# Fitting an antibody to a bacterial STAS domain

How do you cover a greasy patch when it is ringed with charge? This site on a STAS domain-containing protein from Acidobacteriaceae sets aromatic rings and a proline among acidic and basic side chains. A binder has to bury nonpolar surface without stranding the polar groups around it.

The target sequence: MLRITVDENPETVVIKLEGRVAGPWAVELGRLWEEKAPVVAKKKLAIDLRETTFADAGGMRVLKTIYSQTGAALLTGTPWTEYLAEEVARKNEQQTELEG

The starting antibody Fv, with heavy (HC) and light (LC) variable domains: VH: EVQLAESGGGLVQPGGSLRLSCAASGFTLSDYAMHWVRQVTGNGLEWVSTIQASGNTYYSDSVKGRFTVSRENAKNALFLQINGLRAGDTAVYYCARTPRGGSTAFDLWGRGTLVTVSS VL: DIQMTQSPSSLSASLGDRVTITCRASQTIDENLNWYQQKPGKAPKLLIYGASSLAIGVPSRFSGSGSGTDFTLTISSLQPEDFATYYCQQVDQNMRATFGQGTRLEIK

The predicted pose of the binder on its target:
Amino acid sequence: MLRITVDENPETVVIKLEGRVAGPWAVELGRLWEEKAPVVAKKKLAIDLRETTFADAGGMRVLKTIYSQTGAALLTGTPWTEYLAEEVARKNEQQTELEG
Amino acid sequence: EVQLAESGGGLVQPGGSLRLSCAASGFTLSDYAMHWVRQVTGNGLEWVSTIQASGNTYYSDSVKGRFTVSRENAKNALFLQINGLRAGDTAVYYCARTPRGGSTAFDLWGRGTLVTVSS
Amino acid sequence: DIQMTQSPSSLSASLGDRVTITCRASQTIDENLNWYQQKPGKAPKLLIYGASSLAIGVPSRFSGSGSGTDFTLTISSLQPEDFATYYCQQVDQNMRATFGQGTRLEIK
Repeated sequence: MLRITVDENPETVVIKLEGRVAGPWAVELGRLWEEKAPVVAKKKLAIDLRETTFADAGGMRVLKTIYSQTGAALLTGTPWTEYLAEEVARKNEQQTELEG
Repeated sequence: EVQLAESGGGLVQPGGSLRLSCAASGFTLSDYAMHWVRQVTGNGLEWVSTIQASGNTYYSDSVKGRFTVSRENAKNALFLQINGLRAGDTAVYYCARTPRGGSTAFDLWGRGTLVTVSS
Repeated sequence: DIQMTQSPSSLSASLGDRVTITCRASQTIDENLNWYQQKPGKAPKLLIYGASSLAIGVPSRFSGSGSGTDFTLTISSLQPEDFATYYCQQVDQNMRATFGQGTRLEIK
């Protein structure tokens, strides 16, 4: 459903996401972020969205949290991943029309 | 309260043009990806065009080069310029919105405006 | 392009029945499938997004399932207001949307 890969280099961290940032996988991404946040604070972060296909409200909240804390570069490769990155970076509070 | 309303449809001859409008109320249209979808009477839905919040535009192959989607933020409105009209373009034209977030769904639709192309 | 094929094209059922409508994609779309309901003379209404997530205000008798290429919409107990045509839809990475041809549901 979601594959999360973290590539750490001395100056950078890249979090690669493949699939759907949703449900229990969004929770897992949040837990991973809590673990990695102290290390990443000293490095540049990128989130690779190029292989993502969906994000639910929880997934969007986690991605927005990571982005707001770090200013991470958001890597995109298609019109849809560009749209997703724009939504992640948008500062407006997310009261989604789909969240119940 | 939150709604979309299309206008600008009508009867037109082959080769003619129309400008369809879609007025948004209750939300800021430029914050959303917006779409045009058409439906031939008694038939299914066909996506026509999309404009993203960023302003990037996309078109189905059947209309590329003839149709232009745009928006006017001061009017909170979406537009579709439809040129070179053919019989196959006869349809009800809907505007639709994708909700904020990571979904691709169209959560809000207008009631549609009818375009009839006849000789 | 990805083709979306629904079956059946039309269906008659009695009040209280369990109804299942299927949608097949010509290639994998993972779980990126949406369902819409359209009543005569009205615009489509979103029912299900992301294959199985219920849109706001949609009754819990509606459910969606599937992944890859095969998807189902289920109405657990048919009500009079469920008379409509149902469409599946995918949106690809280029923001190109494709709808199924529709399934017309009639109440016996």

Every structure and binding outcome here is a computer prediction, with nothing measured. Numbering runs sequentially along each chain, without an antibody numbering scheme. Binder residues carry HC or LC, and all others belong to the target. Each mutant is compared with the parent sequence, the best design up to that point.

1. What does LC E31D do? The starting Fv has no reliable placement on the target, so the contacts of LC Glu31, in CDR-L1, are unknown. Predicted affinity increases, and the mutant becomes the parent sequence. LC Asp31 rests against Arg20 and forms a salt bridge with it. The shorter side chain may hold its charge in a more useful place.

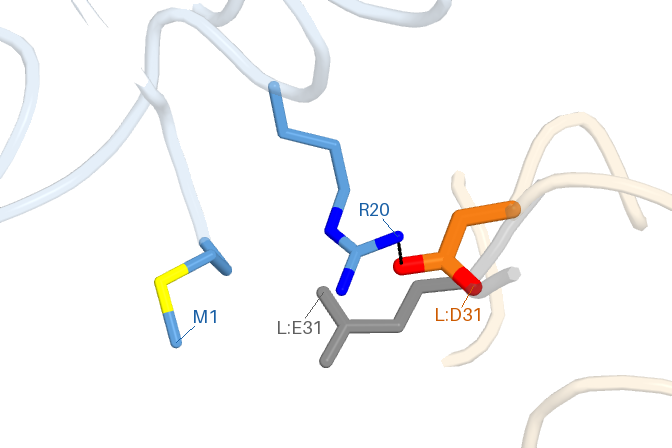
LC E31D near target Met1 and Arg20, with the old side chain gray, the new one orange and the target blue. Dashes in these pictures mark polar contacts in a single prediction; the text counts only contacts that most of the models share.

2. How does HC Y58R/S103G with LC M95R fare? HC Tyr58 in CDR-H2 lies against Pro79, and HC Ser103 in CDR-H3 makes a backbone hydrogen bond to Tyr83. In CDR-L3, LC Met95 contacts Pro79, Trp80 and Tyr83. Predicted affinity decreases sharply, and no dependable pose remains. Arginines probably suit this nonpolar patch poorly, though the swaps cannot be judged separately.

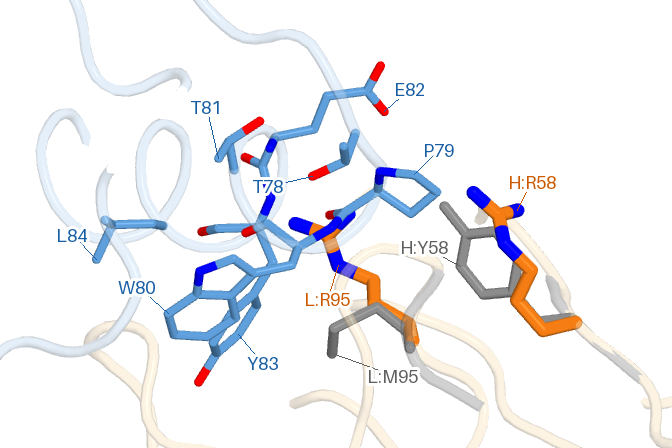
LC M95R and HC Y58R laid onto the earlier pose, near target Pro79, Trp80 and Tyr83.

3. What comes of HC T104V with LC N32A? HC Thr104 in CDR-H3 sits against Trp80, while LC Asn32 in CDR-L1 hydrogen-bonds to the backbone of Thr53. The pair decreases predicted affinity and leaves the binding position uncertain. Both swaps remove polar groups, and the lost bond to Thr53 is one possible cause.

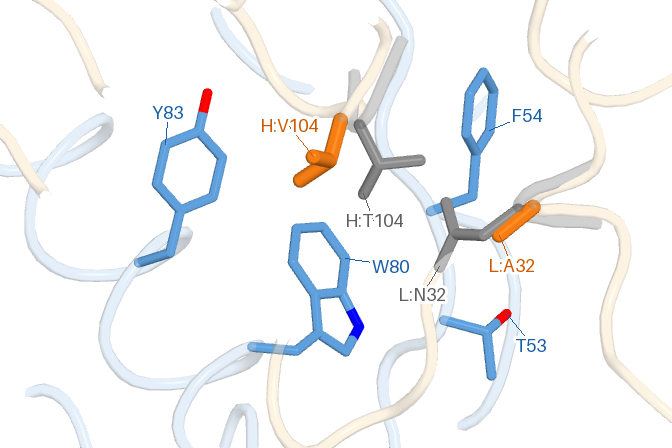
HC T104V and LC N32A near target Thr53, Phe54, Trp80 and Tyr83.

4. What about HC R100L? HC Arg100, in CDR-H3, forms a salt bridge with Glu87 and leans on Arg90, close to the like charges of both Arg90 and Lys64. A large decrease in predicted affinity follows, with no credible docking. Leucine removes any repulsion, but arginine's reach and polar tip apparently matter more.

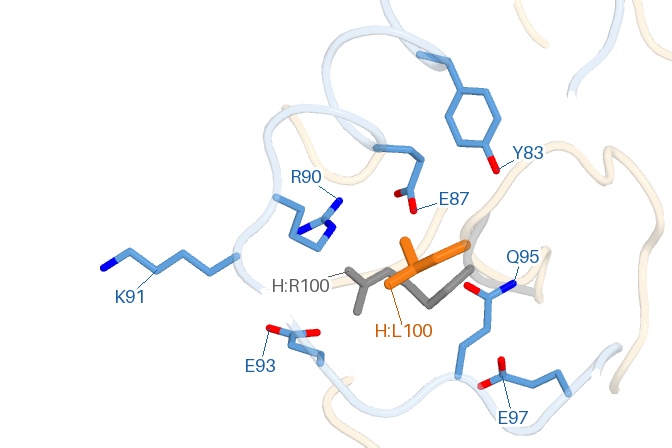
HC R100L laid onto the earlier pose, near target Glu87, Arg90 and Lys91.

5. How does the interface respond to HC S54R? HC Ser54, in CDR-H2, hydrogen-bonds to Glu86. Predicted affinity is essentially unchanged, so the parent sequence stays. The arginine lies along Glu86 and forms salt bridges with it and Glu82, but the backbone bond from HC Ser103 to Tyr83 disappears. That loss, or the cost of desolvating the charges, may cancel the gain.

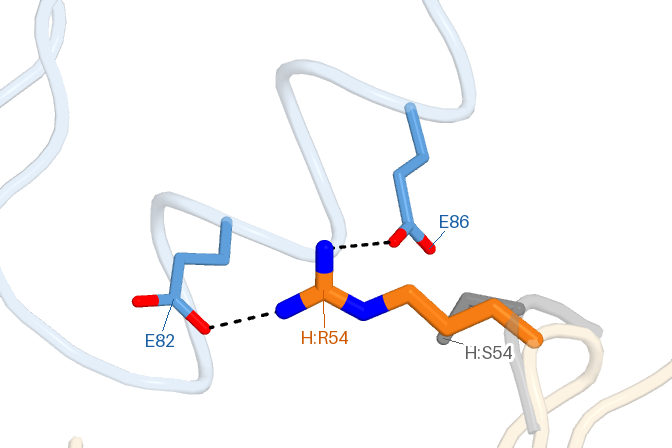
HC S54R beside target Glu82 and Glu86.

6. Next is LC N94V: what changes? LC Asn94, in CDR-L3, rests on Pro79. Predicted affinity decreases steeply, and the model cannot settle on a complex. Valine looks like a reasonable partner for proline, so the contact does not explain this. Asparagine may instead support the loop's shape.

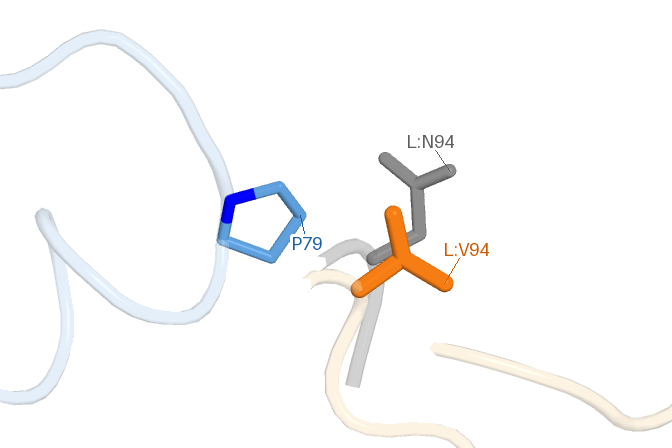
LC N94V beside target Pro79.

7. Where does HC Y58L with LC D92K lead? HC Tyr58 contacts Pro79, and LC Asp92 in CDR-L3 only grazes Trp80. The decrease in predicted affinity is large, and the pose becomes unreliable. Losing a ring against proline could be responsible, as could reversing a charge in CDR-L3.

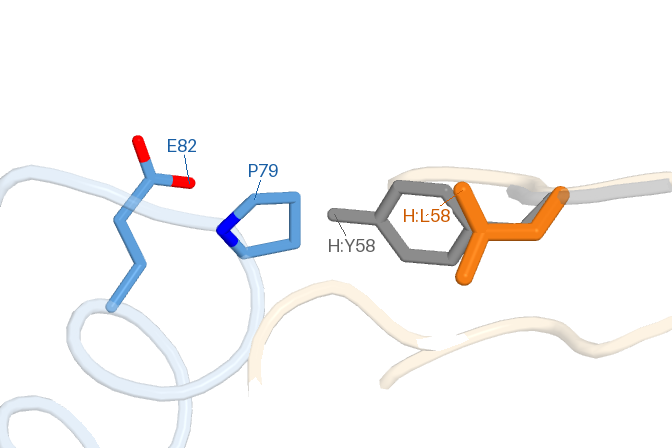
HC Y58L laid onto the earlier pose, near target Pro79 and Glu82.

8. What is the effect of HC Q52V/S103P? HC Gln52, in CDR-H2, brushes Pro79, Tyr83 and Glu86, while HC Ser103 has its backbone bond to Tyr83. Predicted affinity increases, and both swaps carry forward. HC Val52 now meets Tyr83, and HC Pro103 meets Phe54. Elsewhere, HC Arg100 loses its Glu87 salt bridge and its Arg90 contact, and HC Arg97 leaves the target's Glu97. Compact nonpolar side chains against aromatic rings plausibly outweigh these losses, though neither swap is tested alone.

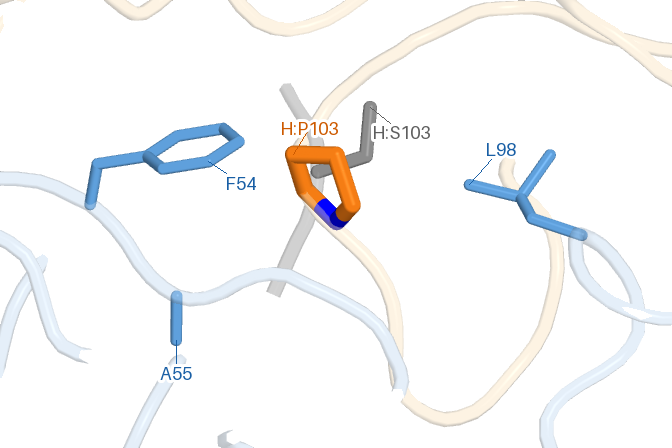
HC S103P near target Phe54, Ala55 and Leu98.

9. How does HC G101S with LC L33F/Y49E turn out? HC Gly101, in CDR-H3, makes a backbone hydrogen bond to Glu87. LC Leu33 in CDR-L1 has no persistent target contact, and framework LC Tyr49 lies against Leu98. Together the swaps increase predicted affinity, giving a new parent sequence. HC Ser101 skims Asp56, Ala57 and Met60, LC Glu49 just reaches Phe54, and LC Phe33 makes no lasting contact. Such faint contacts do not explain the gain.

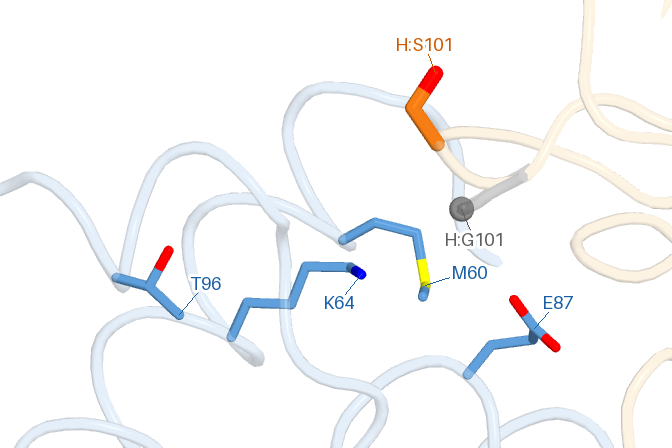
HC G101S near target Met60, Lys64 and Glu87.

10. What happens with HC S54T and LC Q93N/M95Y? HC Ser54 bonds to Glu86, and LC Met95 covers Pro79, Trp80 and Tyr83. LC Gln93, in CDR-L3, touches and hydrogen-bonds to Thr78, and pairs backbone to backbone with Trp80. Predicted affinity decreases greatly, with no trustworthy placement. Asparagine may fall short of Thr78, or tyrosine may crowd the aromatic patch, but no swap is isolated.

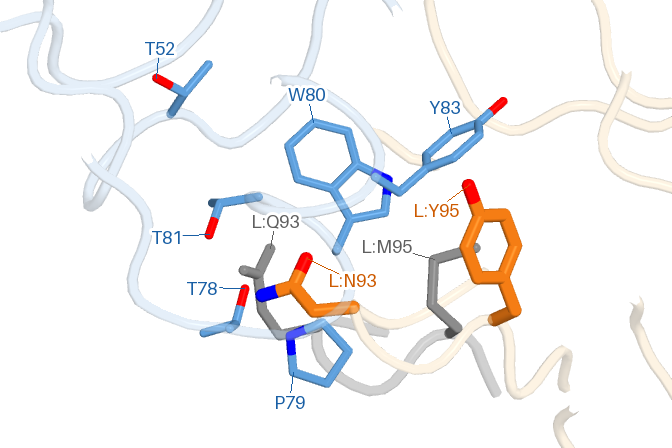
LC Q93N/M95Y laid onto the earlier pose, near target Thr78, Pro79, Trp80 and Tyr83.

11. And LC M95I by itself? The methionine it replaces sits against Pro79, Trp80 and Tyr83. Here predicted affinity decreases heavily, and a well-defined complex is lost. Isoleucine is also hydrophobic, so greasiness alone is not enough. A flexible, unbranched chain probably fits among these rings in a way that a branched or bulky one cannot.

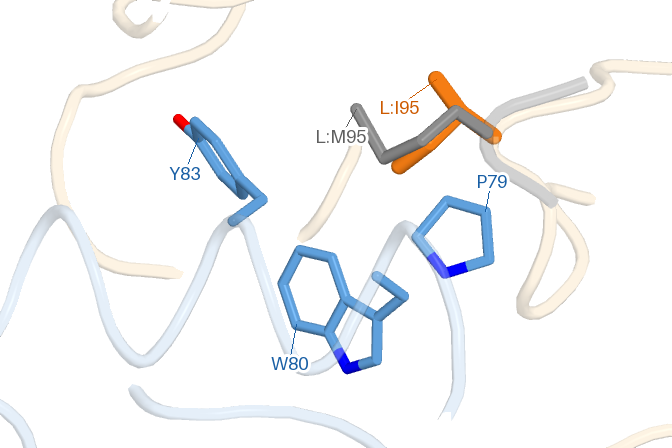
LC M95I beside target Pro79, Trp80 and Tyr83.

12. What does HC R100W bring? In the current parent sequence, HC Arg100 hydrogen-bonds to the backbone of Lys91, still near the positive Lys64 and Arg90. The swap decreases predicted affinity. Tryptophan settles against Ala57, Met60 and Lys64, but the Lys91 bond is gone. As with leucine, nonpolar surface seems a poor trade for arginine's long polar reach.

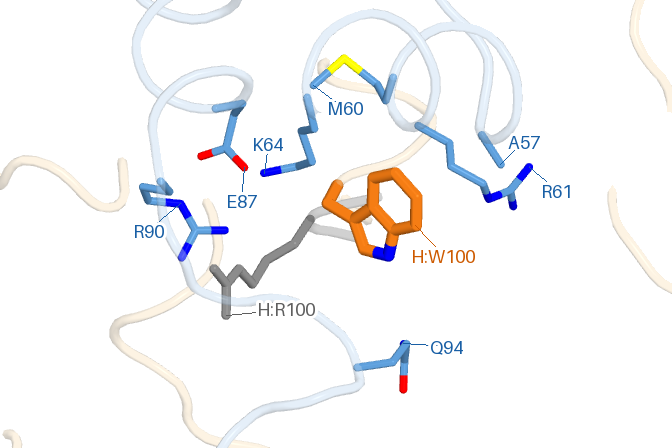
HC R100W near target Ala57, Met60, Lys64 and Arg90.

13. How does HC Y58F/R100K with LC D92H compare? HC Tyr58 now only brushes Pro79, HC Arg100 bonds to the Lys91 backbone, and LC Asp92 lightly touches Trp80. Predicted affinity decreases by a wide margin, and the pose is no longer secure. Even the conservative swaps change hydrogen bonding, removing a hydroxyl and a guanidinium group, while histidine removes a negative charge. Any of these could matter.

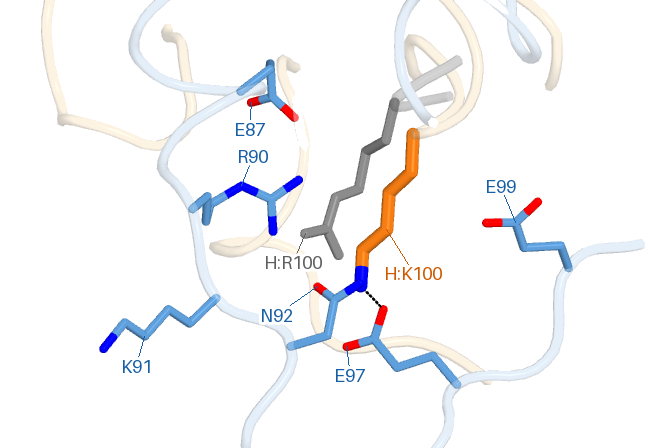
HC R100K near target Glu87, Arg90 and Lys91.

14. What follows from HC S54T with LC N94D? HC Ser54 hydrogen-bonds to Glu86, and LC Asn94 is in faint contact with Pro79. The result is a decrease in predicted affinity. Threonine keeps the bond and also presses against Glu86, while aspartate still grazes Pro79, so the contacts offer no explanation. Extra negative charge near an acidic helix is one possibility.

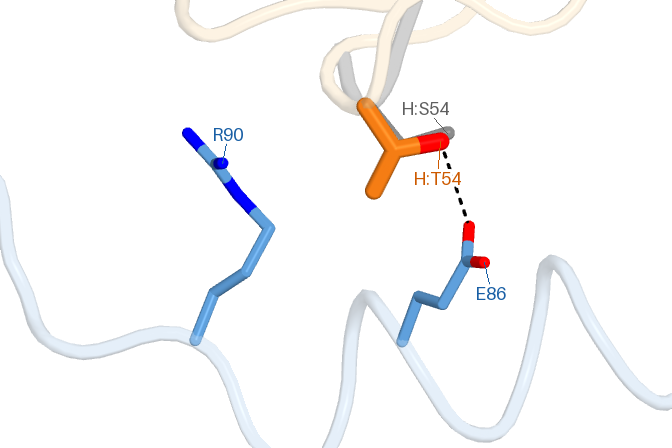
HC S54T near target Glu86 and Arg90.

15. What does LC D31T make of CDR-L1? LC Asp31 lies against Arg20 and forms a salt bridge with it. Predicted affinity increases, and the swap joins the parent sequence. LC Thr31 makes a backbone hydrogen bond to Arg20 and nestles against Thr53. LC Asp30 gains backbone bonds to both, and HC Pro103 reaches Asp56. Meanwhile, LC Asn32 leaves Trp80 and LC Gly50 loses its backbone bond to Arg20. Across glutamate, aspartate and threonine, a compact side chain that lets the loop sit close appears more valuable than charge.

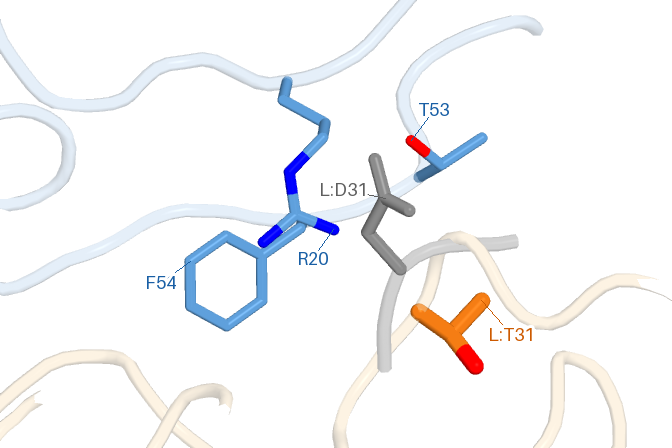
LC D31T near target Arg20, Thr53 and Phe54.

16. How does HC S54R/P103G with LC E49Y perform? HC Ser54 bonds to Glu86, HC Pro103 rests on Phe54 and Asp56, and LC Glu49 has no stable contact. Predicted affinity decreases. In a shifted pose, HC Arg54 bridges to Glu82 and touches Glu86, and HC Gly103 pairs backbones with Ala55. LC Tyr49 contacts Phe54 and Leu98, bonding to the latter's backbone. HC Ala33 reaches Tyr83 and HC Pro99 reaches Glu97 and Leu98, but LC Asp30 loses its bond to Arg20. A looser CDR-H3 may cost more than the new contacts return, although the swaps are not separated.

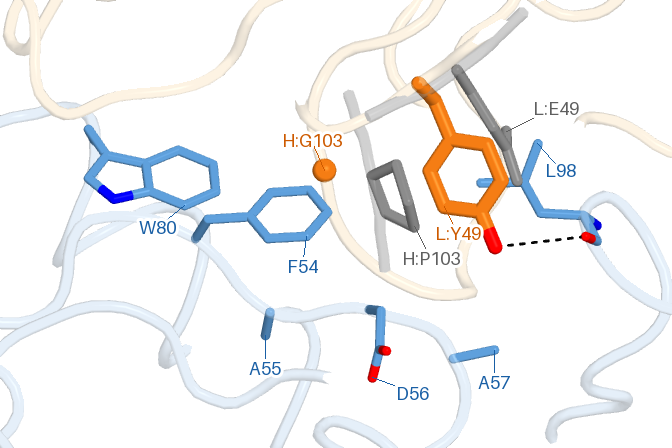
HC P103G and LC E49Y near target Phe54, Ala55, Asp56 and Leu98.

17. What is the consequence of HC A105G? HC Ala105, in CDR-H3, makes no sustained contact with the target. With glycine, predicted affinity decreases. The position stays out of contact, but HC Pro103 moves from Phe54 and Asp56 to Met60 and Trp80, and HC Ala33 meets Tyr83. The alanine probably helps hold the loop in shape.

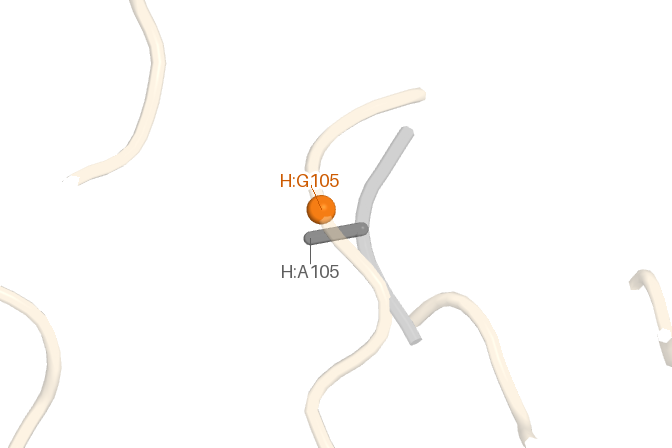
HC A105G, with no target residue close enough to draw.

The best design overall is mutant 15, which carries HC Q52V/G101S/S103P and LC E31T/L33F/Y49E. Its predicted affinity is far above that of the starting Fv, though the modelled interface is only moderately certain.

Its sequence: VH: EVQLAESGGGLVQPGGSLRLSCAASGFTLSDYAMHWVRQVTGNGLEWVSTIVASGNTYYSDSVKGRFTVSRENAKNALFLQINGLRAGDTAVYYCARTPRSGPTAFDLWGRGTLVTVSS VL: DIQMTQSPSSLSASLGDRVTITCRASQTIDTNFNWYQQKPGKAPKLLIEGASSLAIGVPSRFSGSGSGTDFTLTISSLQPEDFATYYCQQVDQNMRATFGQGTRLEIK

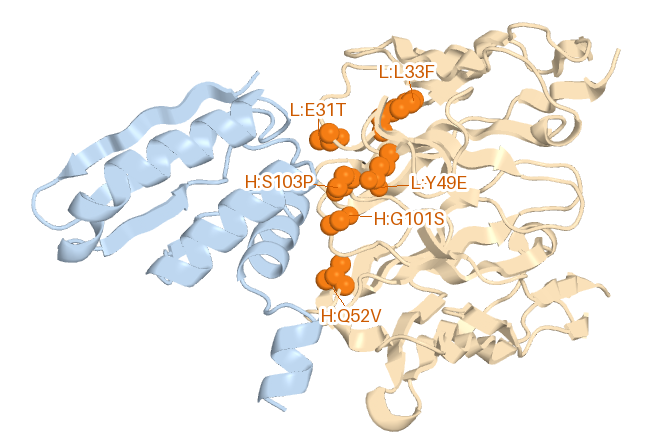
The final complex, with the target pale blue, the binder pale orange and side chains that differ from the start as orange spheres.

What does this target want from a binder? The predictions favor close-fitting cover for Pro79, Trp80 and Tyr83, with flexible LC Met95 across the patch, HC Val52 on Tyr83 and HC Tyr58 on Pro79. HC Pro103 adds a rigid contact with Phe54 and Asp56. Polar partners complete the fit: LC Gln93 at Thr78 and the Trp80 backbone, HC Thr104 at Trp80, and HC Ser54 at Glu86. Single swaps give the clearest support to LC Met95, LC Asn94, compact LC Thr31 beside Arg20 and Thr53, and long, polar HC Arg100, which reaches the Lys91 backbone.

The predictions disfavor branching at LC 94 or 95, hydrophobic replacements for HC Arg100, and glycine at HC 105. Every mutant that changes HC Tyr58 or LC Asp92 also does much worse, though always alongside other swaps. Salt bridges alone are a weak guide here: adding them at HC 54 brings no predicted gain, while trading one for backbone hydrogen bonds at LC 31 does.